The starting design was a 65-residue minibinder that laid two helices across a patch made mostly of loops on its target, a GDP-mannose pyrophosphatase from Planctomycetaceae.

Target sequence: MELLHRGKFLELVRSGRWEFARRSNARAVVGILPVTVDDTILLVEQFRPAVETDVLELPAGLVGDEPGQPEEPPQQAAARELLEETGYESNDWLSAGRFSSSAGLTDETTFLFIARQCYQTGPGGGVGRESLRIHEIPRVEAASWLQARLKSGQLMDAKIWAALWFLDQNG

Starting binder sequence: MSAREREFEWLLKKLYRRIGYLRLFQAELREAEAAGDEERAAKAREKVEFLKELIAELKRKIEAI

Backbone model:
């Protein structure tokens, strides 16, 4: 494997004839579909420079990533990110598996979780975050709400749908 | 049931659930204090104060209906 370029946050690498990006200082991503005690789900919306528009996503973040550091368990990272972004906690976690982002472009993978019976203990909003919008949507309306957003042209992360499917299959 | 009546019932359910969590964390705070666990007590106290504010906000929303 050959390093072609190192940016501050990303590296361009080549394996054979394949060029792809990898993160300079992170090992994995976690994503969380929170289901609250009010039977609602939480989604986030934020501006993404790479696509120059607001994108609808799950609460998400990077897992601990310093070289030589003990690895933070993915679920522990997910709980931390959920609390930081939304102010919610949960004692009921389900792993929905590991997903690639776009394997032709990057080696990034996401550990996907469902957090059930989430309850609010803080304000959320993230540390140093600009406008992170939280959407709270009744669970029974989630599919139709998302379909309306797709129909209007809203860009959204596909893992939202994967998480909802796993939620429906596992209760 | 009207939309206003549905909103009122929904807010009341939210209020009662948050009161339940407030009581839970007040008990956690008492246990942490009795154990001399200062870090645990500080965390529980932050949650208690947040929940009191959230409950007050919900009461104001209910009164505004």

On the binder's first helix, W10, K14, R17 and R18 surrounded the target's D38, while Y21 and F25 covered the target's V37, Y119 and T121. From the second helix, K47 paired with the target's E89, and F50 lay along the target loop from Q120 to P123. All structures, and the direction of every binding change, were computed predictions that no measurement confirmed.

Trial 1 made F50H, replacing the ring that rested on the target's Q120, T121, G122 and P123. It came out far behind the starting design in the prediction. The variant had no reliable placement on the target, which suggested that a smaller, more polar ring was a poor cover for this loop.

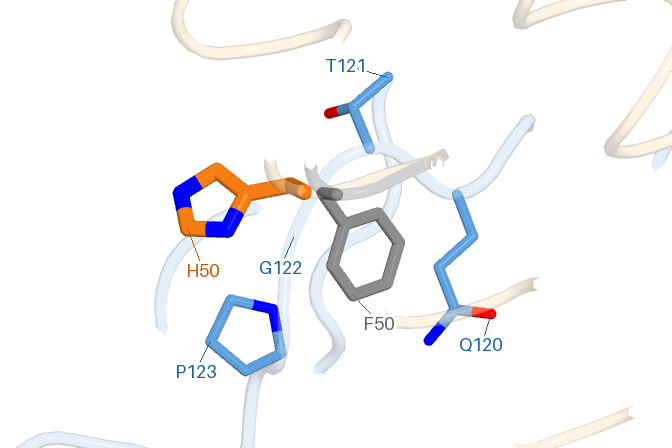
F50H beside target residues Q120 to P123, with the old side chain gray, the new one orange and the target's residues blue. In every panel, a dashed line is a polar contact in that particular model; a bond that most other predictions lack is treated as absent in the text.

Trial 2 combined R17K+Y21T. R17 had touched the target's V37 and formed a salt bridge with D38, while Y21 had leaned on V37 and Y119. The pair finished about level in the prediction, so the starting design remained the incumbent. K17 kept contact with the target's V37 and hydrogen-bonded to its backbone, whereas T21 only grazed Y119 and Q120. The new bond may have offset the lost contacts.

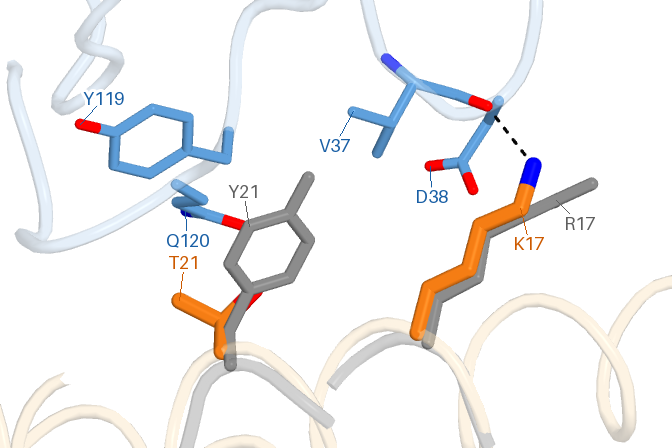
R17K+Y21T with the target's V37, D38, Y119 and Q120.

In trial 3, Y21F+F50T changed the ring on the target's V37 and Y119 along with the ring on its Q120 to P123 loop. The prediction put this far behind the incumbent. No dependable binding mode emerged. Losing F50 was a plausible cause given trial 1, although removal of the tyrosine hydroxyl was never tested alone.

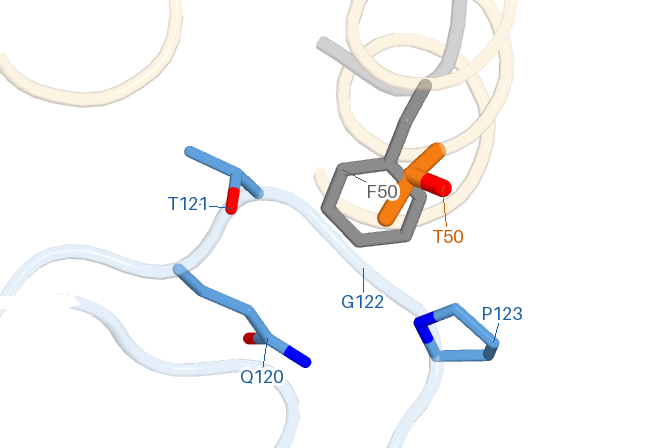
F50T against the target's Q120, T121, G122 and P123.

Trial 4, W10Y+R18Q, replaced a tryptophan lying against the target's D38 and T40 and an arginine salt-bridged to D38. It came out behind in the prediction. Y10 kept only the D38 contact, Q18 hydrogen-bonded to the backbone of the target's Q120, and the binder's Y21 came off V37. Reduced packing, the missing charge pair or both could have been responsible.

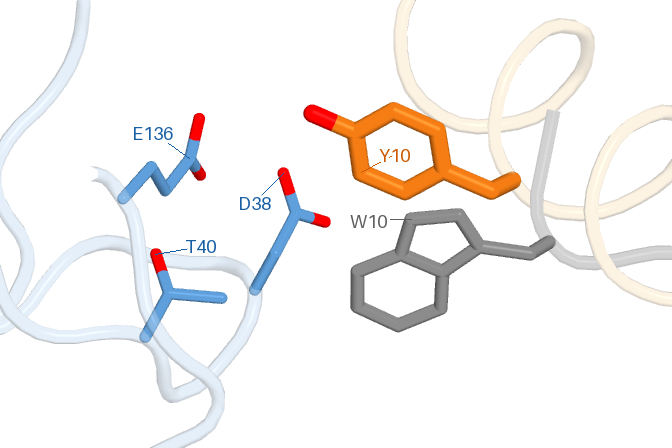
W10Y near the target's D38, T40 and E136.

Trial 5 introduced K14E+R17D, where K14 had rested against the target's D38 and R17 had paired with it while touching V37. This variant fell far behind in the prediction. It could not be placed with confidence, probably because two new carboxylates would face an acidic part of the target.

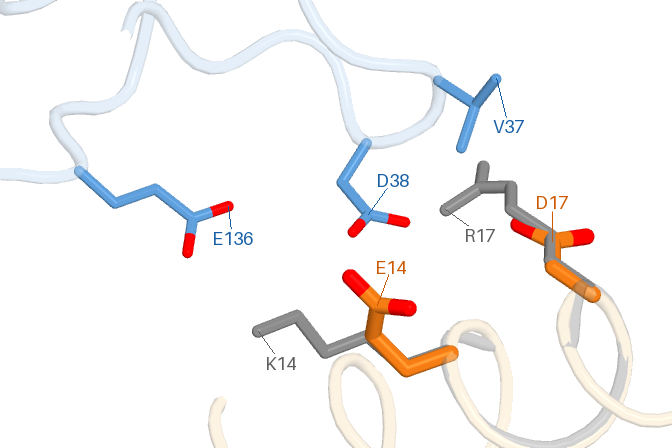
K14E+R17D laid onto the earlier design's pose, with the target's V37, D38 and E136.

Trial 6 tried Y21W at the position covering the target's V37 and Y119. In the prediction it ended far behind the incumbent. There was no trustworthy pose to inspect. Since the small threonine had been tolerated alongside R17K, the indole may simply have been too bulky.

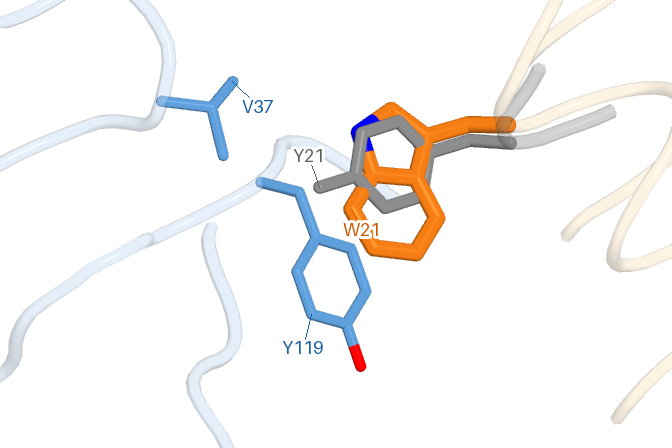
Y21W next to the target's V37 and Y119.

Trial 7, G20R, added a long side chain at a first-helix position with no lasting target contact. It came out behind in the prediction. R20 did not engage the target either, and the binder's R17 gained a hydrogen bond to the backbone of the target's V37. The contacts did not explain the setback.

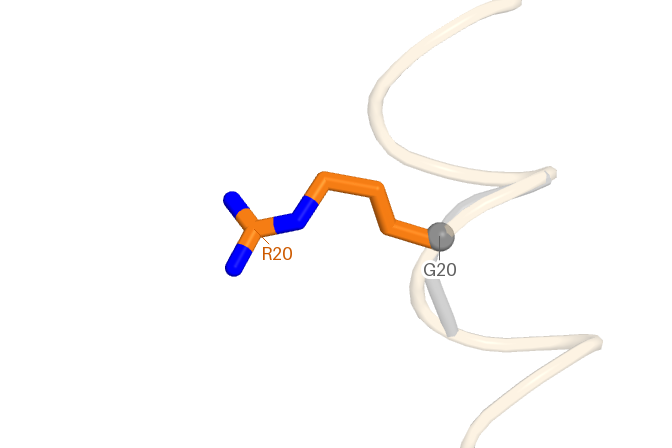
G20R, with no target residue near enough to be drawn.

Trial 8 made K47R+F50H on the second helix. K47 had bridged to the target's E89 and touched T121, next to the loop contacts of F50. The prediction left the pair far behind. Its binding mode was uncertain, and because F50H alone had done the same, little could be learned about arginine at position 47.

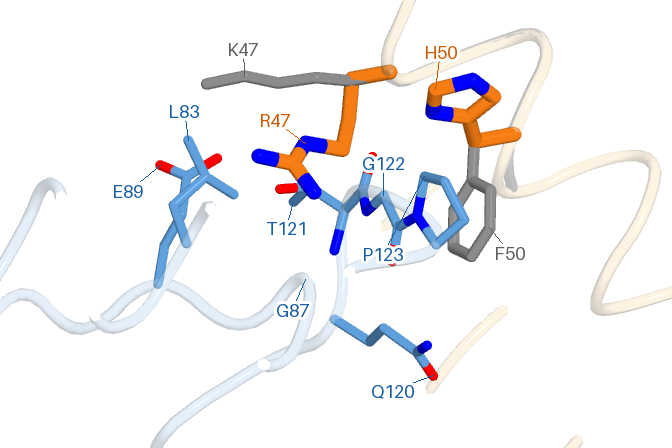
K47R+F50H laid onto the earlier design's pose, with target residues including E89 and Q120 to P123.

Trial 9 was K14R, at the lysine that touched the target's D38 without forming a salt bridge. It came out ahead in the prediction and became the incumbent. R14 kept that packing and formed salt bridges to both D38 and the target's strand residue E136. Arginine's longer reach and broad guanidinium group probably let it serve two carboxylates at once.

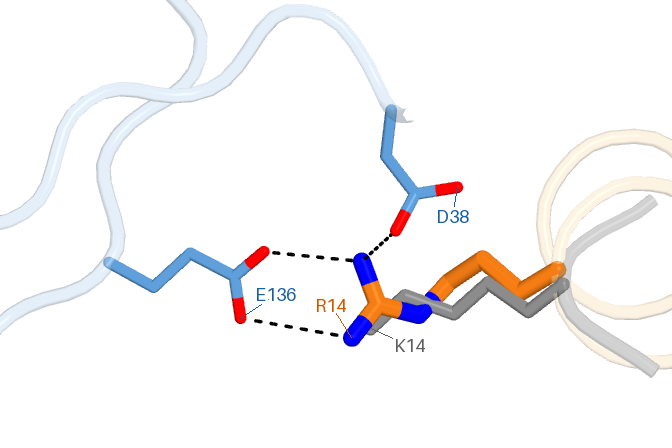
K14R with the target's D38 and E136.

Trial 10 added R18P to the K14R design, replacing an arginine paired with the target's D38. The result landed far behind the new incumbent in the prediction. No convincing complex was found. Besides removing the charge, proline lacks the backbone hydrogen-bond donor that a helix needs, and it may have distorted the helix carrying most of the interface.

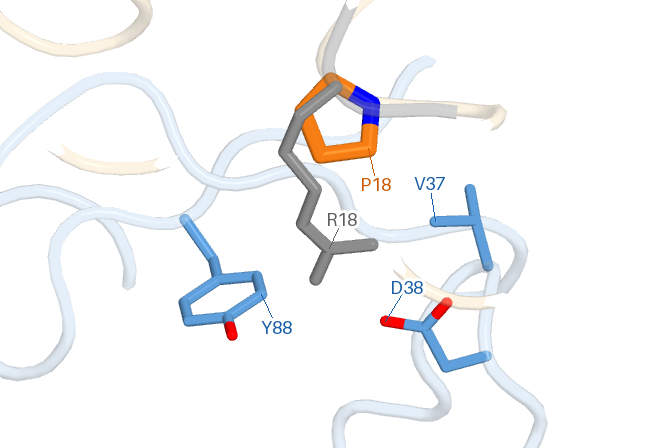
R18P laid onto the earlier design's pose, near the target's V37, D38 and Y88.

In trial 11, R14N+R17F exchanged the arginine spanning the target's D38 and E136 and the one contacting V37 and D38. This too came out far behind in the prediction. The pose was unresolved, plausibly because neither a short amide nor an aromatic ring could replace the salt bridges.

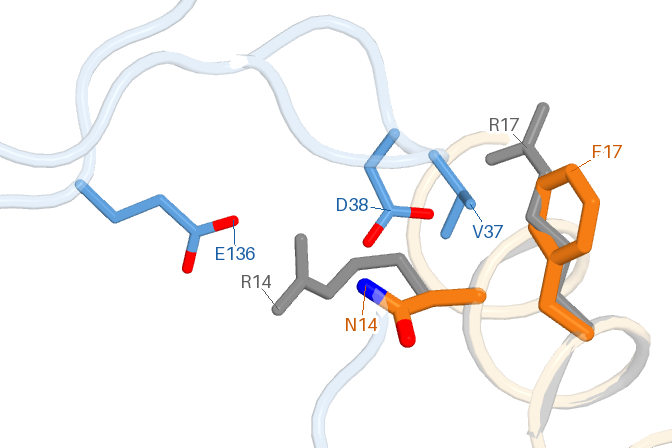
R14N+R17F laid onto the earlier design's pose, with the target's V37, D38 and E136.

Trial 12 paired R18M+L51F. R18 had bridged to the target's D38, while L51 had only brushed Q120. The prediction placed the variant far behind the incumbent. Without a reliable pose, the lost charge could not be separated from possible crowding by the new phenylalanine.

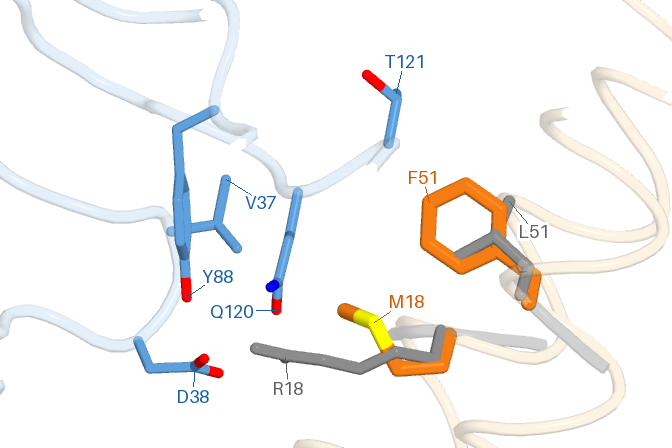
R18M+L51F laid onto the earlier design's pose, with the target's V37, D38, Y88, Q120 and T121.

Trial 13, R14H+L51N, altered the link to the target's D38 and E136 together with the light touch on Q120. It finished far behind in the prediction. Again the binder had no clear placement. Histidine, short and mostly neutral, seemed unlikely to span the two acids, though the asparagine may also have contributed.

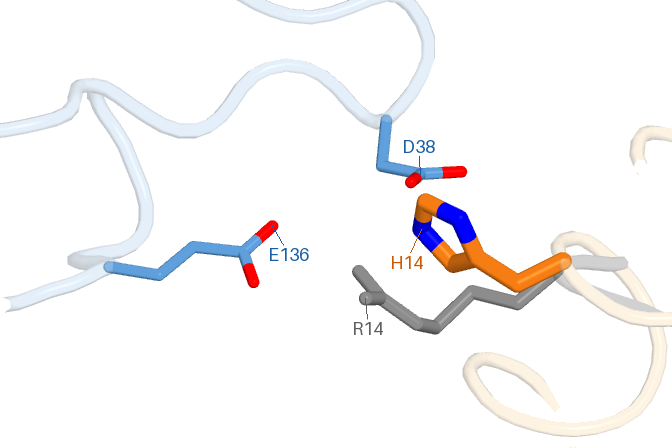
R14H laid onto the earlier design's pose, beside the target's D38 and E136.

Trial 14 made E9I+K13G at two first-helix positions that had no persistent contact with the target. The pair came out ahead in the prediction and joined K14R in the incumbent. Neither I9 nor G13 engaged the target, so the contacts offered no explanation, and neither mutation could be credited alone.

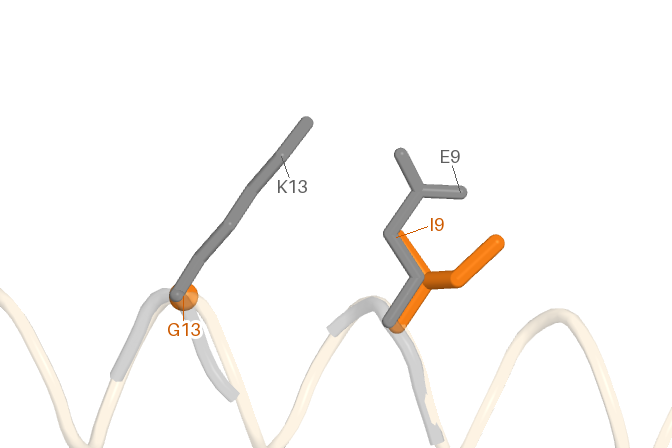
E9I+K13G, with no target residue close enough to show.

Trial 15 introduced K52I+L58T at two second-helix positions, likewise without regular target contact. The prediction put it ahead, and both mutations were carried forward. The new side chains stayed out of the interface, but the binder's R18 traded its salt bridge with the target's D38 for a hydrogen bond to Q120, and the binder's L54 settled against that same glutamine. A small adjustment of the helices might have improved the fit there, though which mutation mattered was unclear.

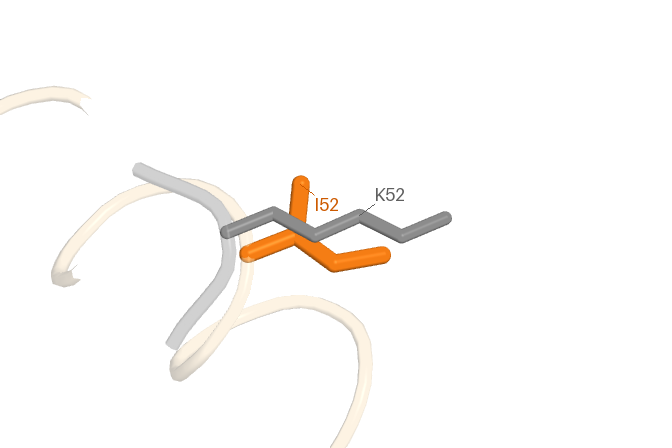
K52I, with no target residue within drawing distance.

Trial 16 tested R14M alone, at the arginine bridging the target's D38 and E136. It came out far behind the incumbent in the prediction. M14 still lay against D38, and the binder's W10 picked up contact with the target's T40, but both salt bridges from position 14 were gone. This suggested that a long side chain was not enough there without the charge.

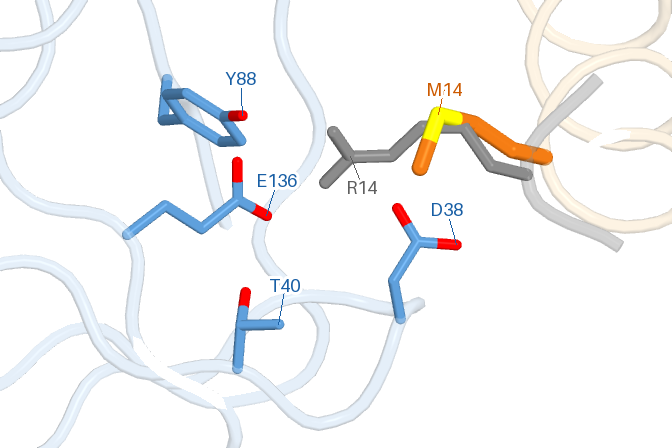
R14M among the target's D38, T40, Y88 and E136.

The best design overall was the one from trial 15, carrying E9I+K13G+K14R+K52I+L58T. It came out far ahead of the starting design in the prediction, and its interface was modelled with confidence.

Final binder sequence: MSAREREFIWLLGRLYRRIGYLRLFQAELREAEAAGDEERAAKAREKVEFLIELIAETKRKIEAI

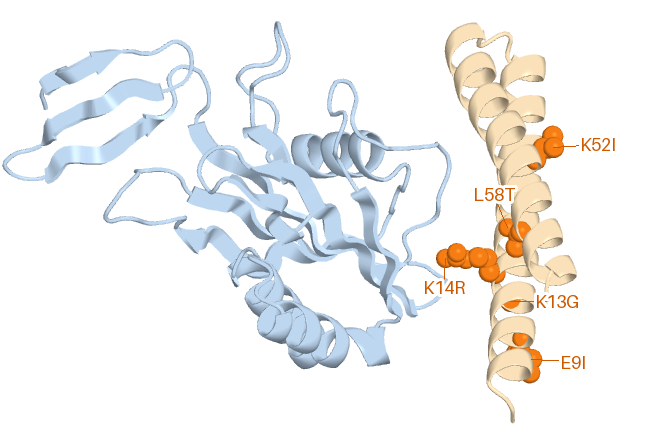
The whole final complex, with the target pale blue, the binder pale orange and the side chains that differ from the start as orange spheres.

The predictions favored a binder that met the target's acidic patch with positive charge and covered its loops with aromatic rings. The clearest preference was for arginine at binder position 14, reaching both D38 and E136. Beside it, R17 held the target's D38 and the V37 backbone, with W10 packed against D38. Lysine at position 17 was tolerated together with Y21T. R18 was retained too, although it ended up bonded to the target's Q120, so its original salt bridge appeared dispensable.

At the other end of the site, the predictions favored phenylalanine at binder position 50 over the target's Q120 to P123 loop. Y21 and F25 covered the target's V37, Y119 and T121, K47 paired with E89, and L54 touched Q120, though F25 and L54 were never varied and K47 was never changed alone. The changes to avoid were neutral or acidic residues at position 14, smaller polar ones at 50, tryptophan at 21, arginine at 20 and proline at 18. Variants that removed the positive charge at 17 also fell behind, always alongside a change at 14. Positions outside the interface were worth exploring, since two of the predicted gains came from pairs of mutations there.